# Reworking a minibinder against an Anaerolinea JAB domain protein

The target was a JAB domain-containing protein from Anaerolinea: MRFPEDMVEQILNHMQGNLQEERCGLIGGVNGEAHLFLPITNILHSPTRFRMDASEQWQAFQTFEAQGLELMAIVHSHPNGPSVPSPTDLAEFAYPGVLYLIAAPTAEGWQLRGFWLDEGQIREEGLEISRNASS

The starting design was a helical minibinder of 88 residues: SKKERKKLRKALKKLKKLRKIVKIYGKLSKALARNEGMIIMIIDTLEYVLNNPEIKNEKAMKFLERLANRQIDHVEKLIKKFEKKLKQ

The two are predicted to dock like this:
């Protein structure tokens, strides 16, 4: 799964915008390559749970359709760590072919990590970060 | 006595069968629960679109339908897989 470097920066900047709540968004892509990150409001305003605004989700799906993209990943933050899925995350998000991304602080700074959630197992996906995010 | 030991052996055999069934239901419960977040996300979007009849973007509605159908198919396959294990 490949992500442009500037998209990763955009994601991490968004996720750090309010450390008192989880932040979230959707990623559209094609053939394992991320093309578009759309930040979405967390209507719970909670540091430990998220639920995306339904109007913004609909707008995101319209944008993905219009650009020929599929839903590639769901991303949210753990502003207080850890950088792995929480028990709540494990309880909530399994979808075939959609990557589950966690943005969280680590000793080396904020990092983005990806996971496949399948039949009671977590498998980390090594993210390829590419330099040329040009259209 | 031989009679009491036979009763114990029968109970053991039944409990071994029940342990397998309990494990299968436990695994199914965990597997289903992991889908709830995506189901809620898709329900929220479906309800938004259905509650706003002025929305006319048919291509985006078809995109949403495909997303919903993938989730439905995934959950139904998961349930069917566990139903087969219970019959074995």
């Amino acid at each position: 799964m490949r992500f442009p470097e500037d998209m990763v920066e955009q994601i991490l900047n968004h996720m750090q915008g309010n450390l008192q709540e989880e932040r979230c968004g959707l990623i559209g892509g094609v053939n394992g390559e991320a093309h578009l990150f759309l930040p979405i409001t967390n209507i719970l305003h909670s540091p430990t749970r998220f639920r995306m605004d339904a109007s913004e989700q609909w707008q995101a799906f319209q944008t993905f359709e219009a650009q020929g993209l599929e839903l590639m990943a769901i991303v949210h933050s753990h502003p207080n760590g850890p950088s792995v899925p929480s028990p709540t995350d494990l309880a909530e998000f399994a979808y075939p072919g959609v990557l589950y991304l966690i943005a969280a602080p680590t000793a080396e700074g904020w990092q983005l990590r990806g996971f496949w959630l399948d039949e009671g197992q977590i498998r980390e996906e090594g993210l390829e970060i590419s330099r040329n995010a040009s259209s | 006595s031989k009679k009491e030991r036979k009763k114990l052996r029968k109970a053991l055999k039944k409990l071994k069968k029940l342990r397998k069934i309990v494990k299968i239901y436990g695994k199914l419960s965990k597997a289903l629960a992991r889908n709830e977040g995506m189901i809620i996300m898709i329900i929220d979007t479906l309800e938004y679109v259905l509650n706003n009849p002025e929305i006319k973007n048919e291509k985006a509605m078809k995109f949403l339908e495909r997303l919903a159908n993938r989730q439905i198919d995934h959950v139904e396959k998961l349930i069917k897989k566990f139903e087969k294990k219970l019959k074995q």

The site took in a target helix bearing Q57, W58 and F61, neighbouring strands, and the loops around Y95 and E119. The binder met it with helices 2 and 3 and the loop between them. All structures and shifts in binding described here were computed, not measured. Each mutant was built on the best design so far, called the working design.

## R34Q and F63W

The binder's R34, in helix 2, lay against target L90 and G120 and made main-chain hydrogen bonds with A91, F93 and A94. Its F63, in helix 3, covered target F61, F64 and E65.

The mutant was predicted to associate more readily than the start and became the working design. Q34 hydrogen-bonded to the target backbone at D118, G120 and Q121, while W63 kept the old contacts, reached target E70 and bonded to the backbone of L69. Indole offers a donor that phenylalanine lacks, but either change could have driven the gain.

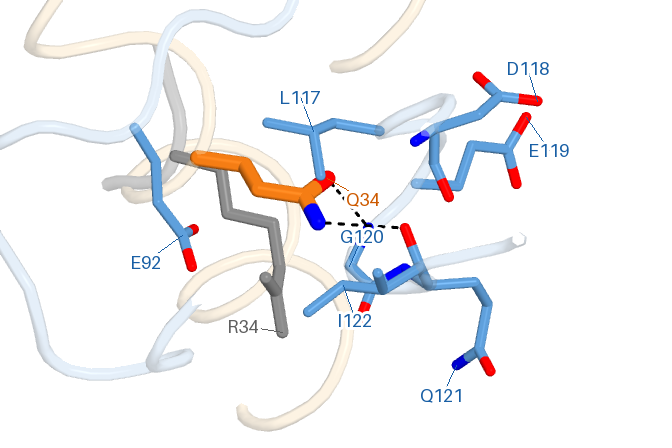
R34Q near target L117 to I122, with the old side chain gray, the new one orange and target residues blue. These views use one predicted model apiece and draw its polar contacts as dashes; some don't hold up in repeat predictions, and the text doesn't count them.

## A60L, Q71E and K84E

In binder helix 3, A60 sat against target W58 and Q62, Q71 touched target Y95 and bonded to the A94 backbone, and K84 had no lasting contact.

Predicted binding was far weaker than the working design's. L60 spread onto target F61 and E65, E71 lost the backbone bond, and binder N57 and W63 lost hydrogen bonds too. Leucine may have wedged apart helices that alanine let sit close.

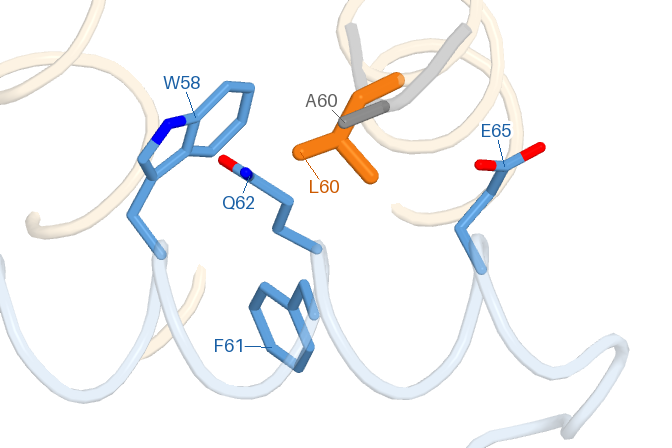
A60L among target W58, F61, Q62 and E65.

## M41Q, W63F and R70K

Binder M41, in helix 2, nestled among target Q57, F61, I74 and F93. W63 bonded to the target's L69 backbone, and R70, in helix 3, lay along target Y95 and P96.

Modelled binding held about steady, and the changes were not kept. Q41 traded target F61 and I74 for a bond to the M52 backbone, F63 lost the indole's bond, and K70 preserved arginine's contacts. Gains and losses may have cancelled.

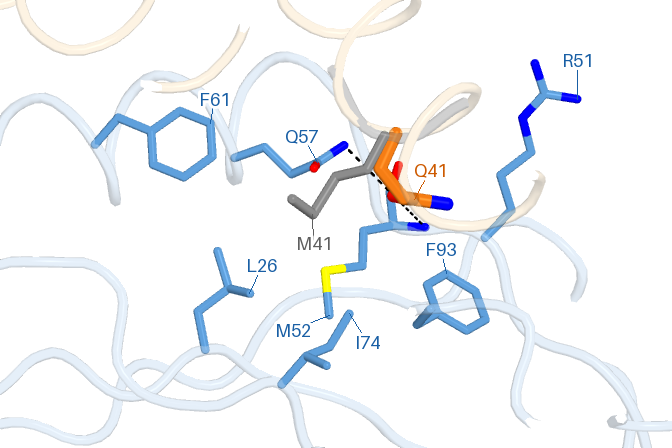
M41Q with target M52, Q57, F61, I74 and F93.

## Q34R and R70K

Binder Q34 bonded to the target backbone around G120, and R70 to that of target P96.

The computed verdict was an impaired binder. R34 swung back toward target L90 and A91, and K70 this time kept only target Y95. Leaving the G120 turn plausibly mattered, though the lysine could share the blame.

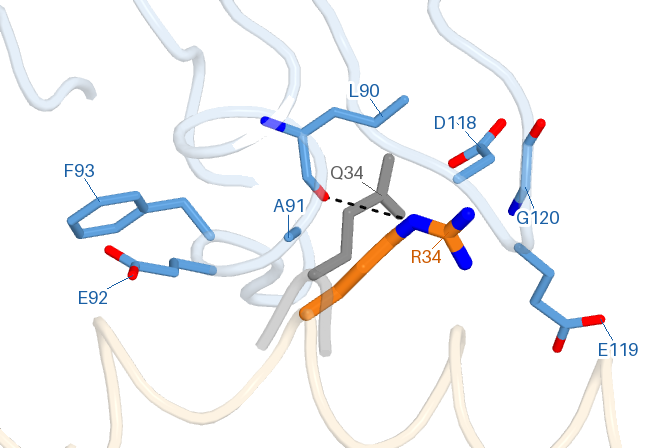
Q34R with target L90 to F93 and D118 to G120.

## N35Q and T45Y

In binder helix 2, N35 only grazed target A94, whereas T45 bonded to target Q57 and fitted against W58 and F61.

This mutant was predicted to bind far more weakly than the working design, and it could not be placed reliably on the target. A tyrosine ring may simply be too large for the threonine's space.

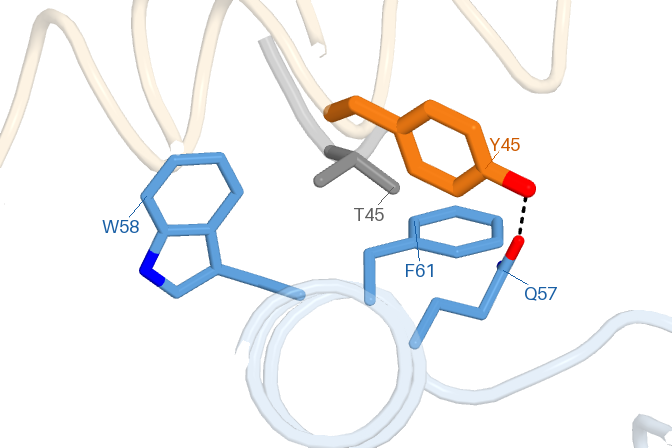
T45Y with target Q57, W58 and F61.

## I40W, M41Q and I55Y

Binder I40 brushed target R51, M41 reached target F61 and I74, and I55, in the connecting loop, leaned on target W58.

With these changes, predicted affinity fell. W40 found no stable partner, Y55 stayed on target W58, and Q41 again turned toward target M52. Since M41Q had appeared in a neutral mutant, the new aromatics are suspects, though neither was tested alone.

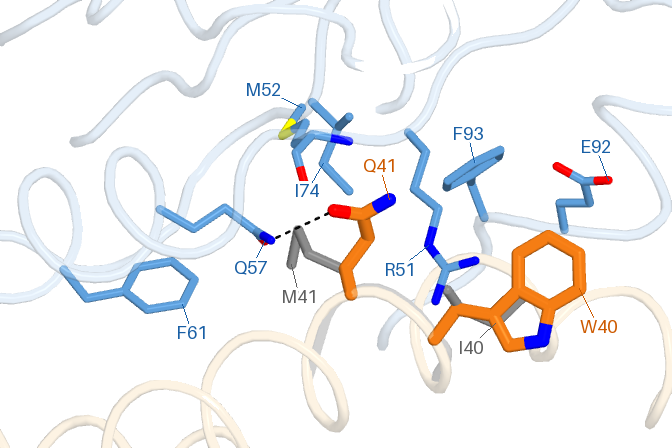
M41Q and I40W near target R51, M52, Q57 and F93.

## E36M, D44Y and T45F

Along binder helix 2, E36 skimmed target L90 and E92, D44 formed a salt bridge with target R51, and T45 bonded to target Q57.

The mutant was expected to associate far less readily than the working design, and no dependable binding mode emerged. Losing the charge pair and again putting a ring at position 45 are both plausible causes.

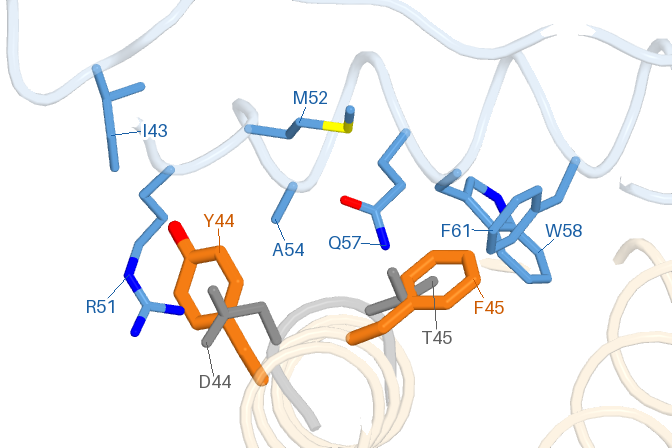
T45F and D44Y with target R51, Q57, W58 and F61.

## K30T, Q34K and Q71W

Binder K30 scarcely reached target G120, while Q34 and Q71 bonded to the target backbone around G120 and at A94.

Against the working design, modelled binding was far weaker. The binder shifted, leaving T30 without a steady partner, K34 on target A91 alone and W71 on target Y95 and P96. Binder G37 also lost its main-chain bond to target E92, so the glutamines may have helped hold the register.

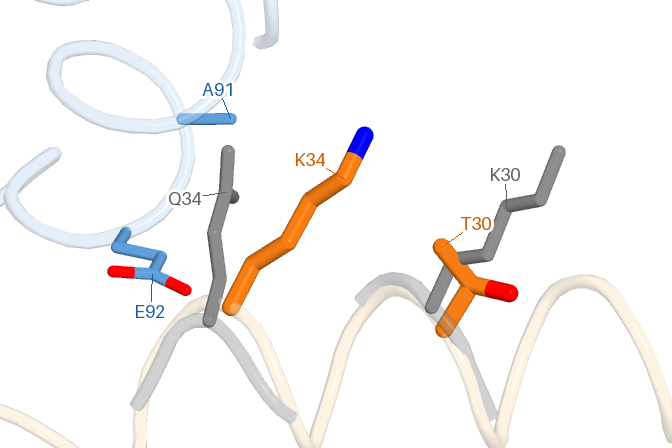
Q34K and K30T near target A91 and E92, with the old binder superposed on the new pose.

## I55L and Q71E

Binder I55 rested on target W58, and Q71 engaged target A94 and Y95.

Predicted binding was essentially unchanged, so the working design stood. L55 still met target W58, and E71 kept target Y95 without the A94 bond. That bond seems dispensable, which strengthens the suspicion of A60L in the earlier Q71E mutant.

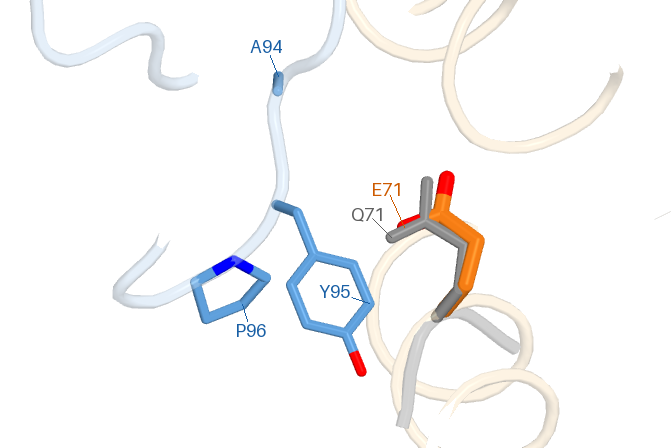
Q71E beside target A94, Y95 and P96.

## V49T, K59M and L67Y

The binder's V49 touched target W58, its K59 target E65, and its L67, in helix 3, bridged target F61 and Y95.

The prediction was a severely impaired binder. T49 and M59 kept their partners, but Y67 turned toward target E70 and L71, and binder R70 and Q71 lost their bonds to the target backbone. Tyrosine perhaps could not fit where leucine had, loosening the hold on the Y95 loop.

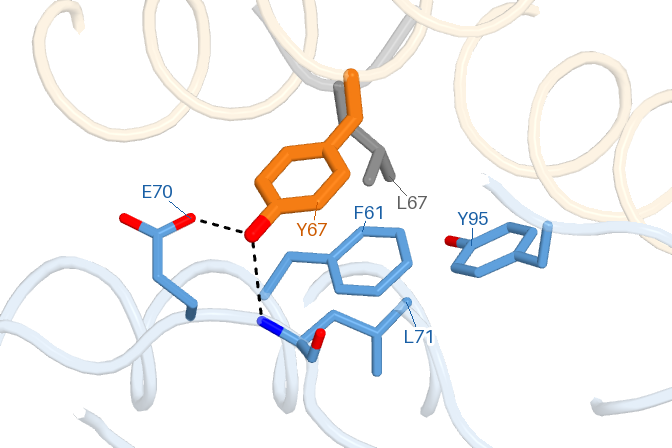
L67Y with target F61, E70, L71 and Y95.

## T45D, Y48E and A60N

Binder T45, Y48 and A60 all bordered target W58, and Y48 also covered target A54 and bonded to S55.

The mutant was computed to bind far more weakly than the working design, with no trustworthy placement. Burying two carboxylates and an amide around an aromatic ring would probably be costly, as each must shed water.

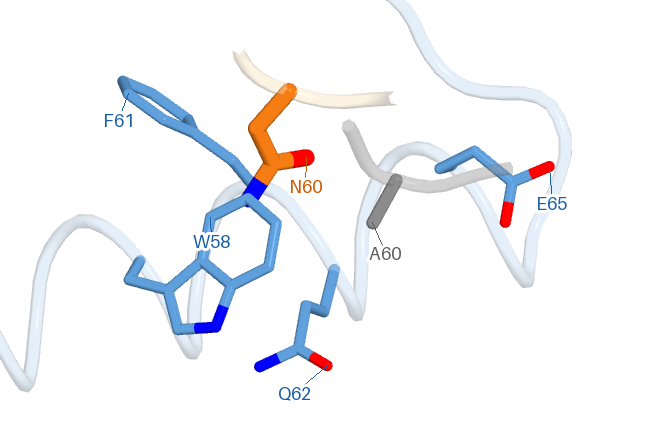
A60N superposed on the earlier pose, with target W58, F61, Q62 and E65.

## I40T, M41D and W63Y

Binder I40 lay at the edge of target R51, M41 contacted target F61, I74 and F93, and W63 stretched from target F61 to E70.

Predicted affinity dropped sharply. T40 settled against target R51, and Y63 bonded to the target backbone at L69 and L71 but left E70. D41 abandoned all three of those nonpolar partners, suggesting that a short, charged side chain suits this patch poorly, although its effect was not isolated.

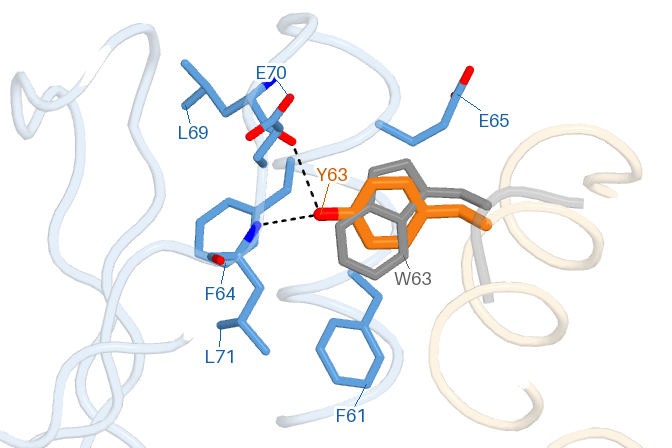
W63Y with target F61, F64, E65 and L69 to L71.

## N35E and R70H

Binder N35 made glancing contact with target A94, and R70 bonded to the target's P96 backbone.

This mutant was modelled as associating less readily than the working design. E35 stayed peripheral, near target E92, while H70 touched target Y95 and P96 without the bond. Histidine may lack the reach, and the two glutamates may repel.

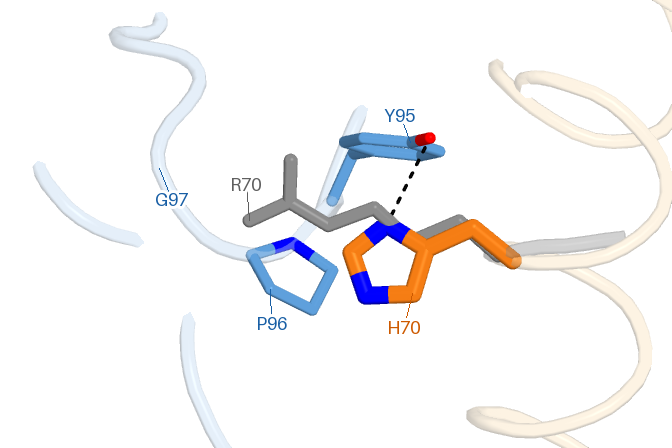
R70H beside target Y95, P96 and G97.

## V49F and W63Y

Binder V49 abutted target W58, and W63 covered target F61, F64, E65 and E70.

Computed binding came out far weaker than the working design's. F49 remained on target W58 and Y63 again made two backbone bonds, but binder L64 lost target F61. Extra bulk at 49 may have lifted the binder, though W63Y had now featured in two large predicted losses.

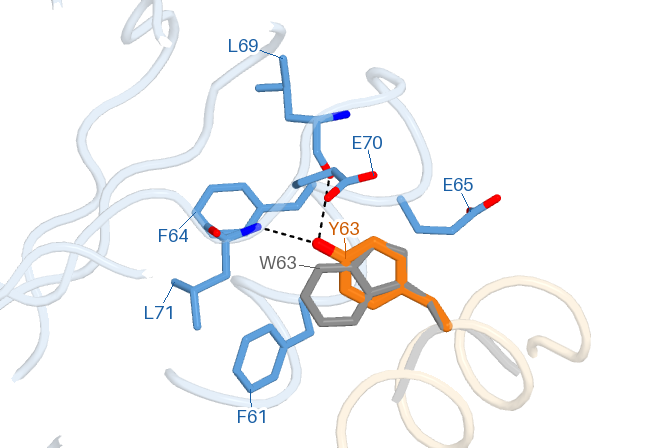
W63Y among target F61, F64, E65, L69, E70 and L71.

## A11R, M61K and R70K

Binder A11, in helix 1, had no regular target contact. M61, in helix 3, just grazed target W58, and R70 engaged target Y95 and P96.

Predicted binding improved greatly, and all three changes entered the working design. R11 stayed off the interface, K61 remained marginal, and K70 reproduced arginine's contacts. The contacts do not explain the gain, and R70K had previously accompanied both a neutral result and a loss.

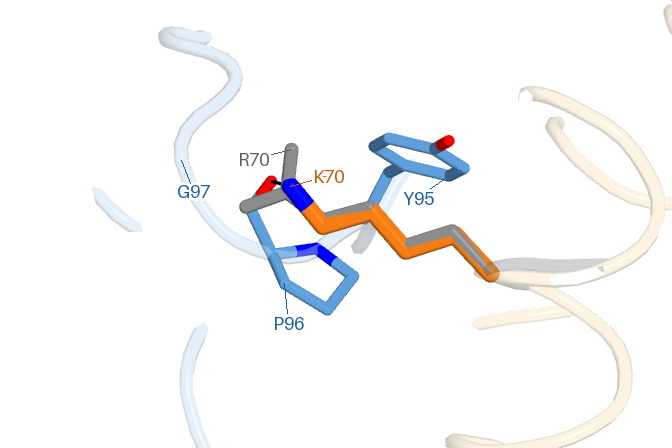
R70K beside target Y95, P96 and G97.

## V49L, N57I and W63F

Binder V49 met target W58, N57 in the loop bonded to target Q62, and W63 bonded to the target's L69 backbone.

The modelled verdict was a much poorer binder than the new working design. L49 and I57 both lay on target W58, and F63 kept broad contact, but neither hydrogen bond survived. Those losses, or crowding around W58, could be responsible.

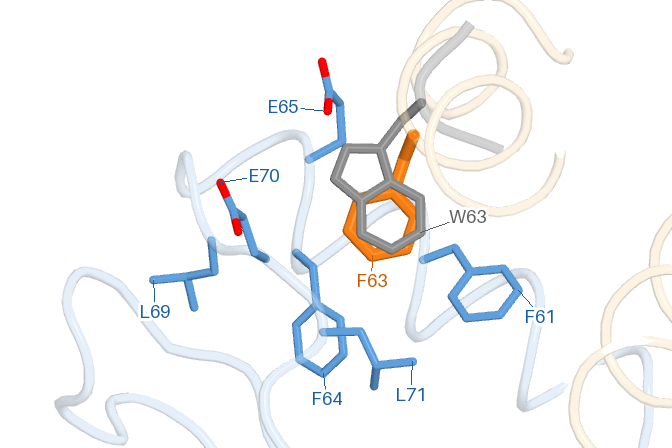
W63F with target F61, F64, E65 and L69 to L71.

## D44S, K61P and K81R

Binder D44 and K81 formed salt bridges with target R51 and E119 respectively, while K61 hardly met target W58.

The mutant was predicted to bind far less tightly than the working design. R81 kept its bridge, S44 bonded to target Q57 instead of R51, and P61 stayed marginal. The missing charge pair may have hurt, as may a proline distorting helix 3.

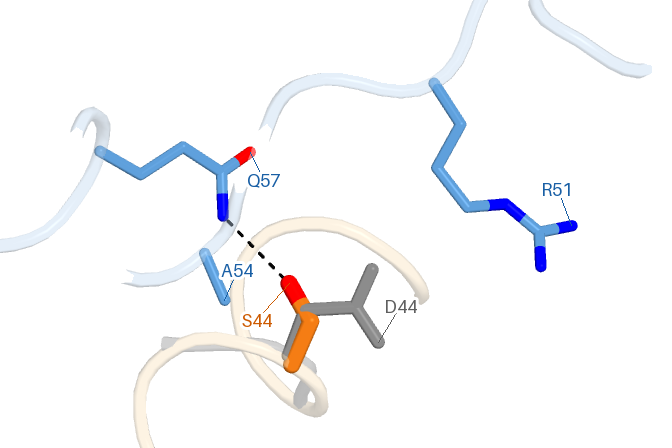
D44S near target R51, A54 and Q57.

## E36Q and L64I

Binder E36 lightly touched target E92, and L64, in helix 3, sat against target W58 and F61.

Predicted affinity stayed about level, and neither change was kept. Q36 gained a main-chain bond with target E92, and I64 retained both aromatic partners, as one might expect of a leucine isomer.

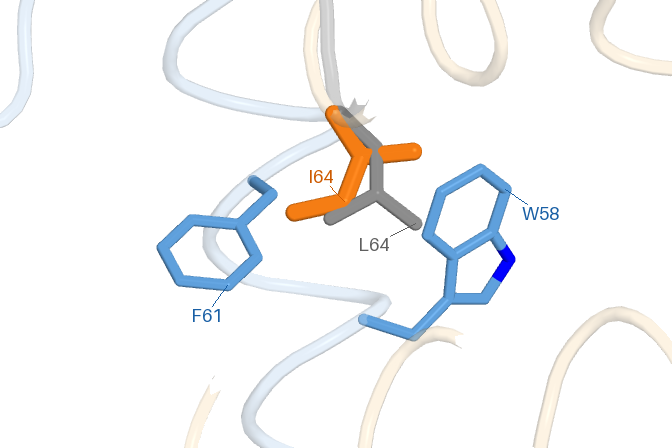
L64I against target W58 and F61.

## The final design and what the target wants

The best design carried A11R, R34Q, M61K, F63W and R70K and was predicted to bind far better than the start: SKKERKKLRKRLKKLKKLRKIVKIYGKLSKALAQNEGMIIMIIDTLEYVLNNPEIKNEKAKKWLERLANKQIDHVEKLIKKFEKKLKQ

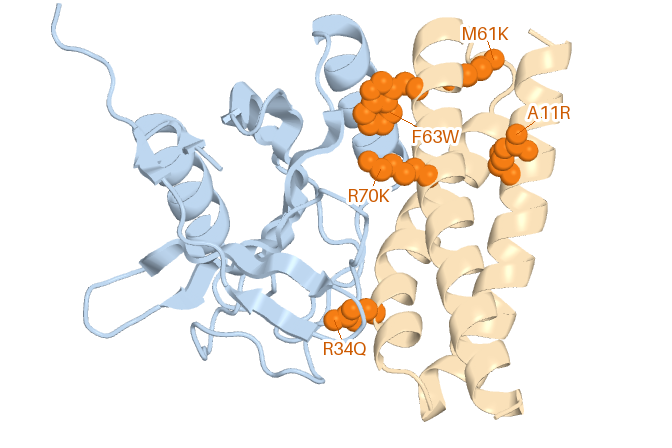
The final complex, with the target pale blue, the binder pale orange and side chains that differ from the start as orange spheres.

The predictions favor a close fit around target W58 and F61, with compact binder residues at T45, V49 and A60, an aromatic at Y48, and aliphatic side chains at 55, 64 and 67. Binder M38 and M41 cover the nonpolar patch around target I74, although glutamine at 41 was tolerated in one combination.

Around that core, they favor side chains that can bond to the target's backbone: glutamine at binder position 34, tryptophan at 63, and lysine or arginine at 70. They also favor keeping binder D44 paired with target R51 and binder N57 with target Q62.

The things to avoid in the binder appear to be extra bulk at 45, 49 or 60, tyrosine at 63 or 67, acids at 41, 45 or 48, and proline in helix 3. Every mutant combined several changes, so each of these preferences remains an inference.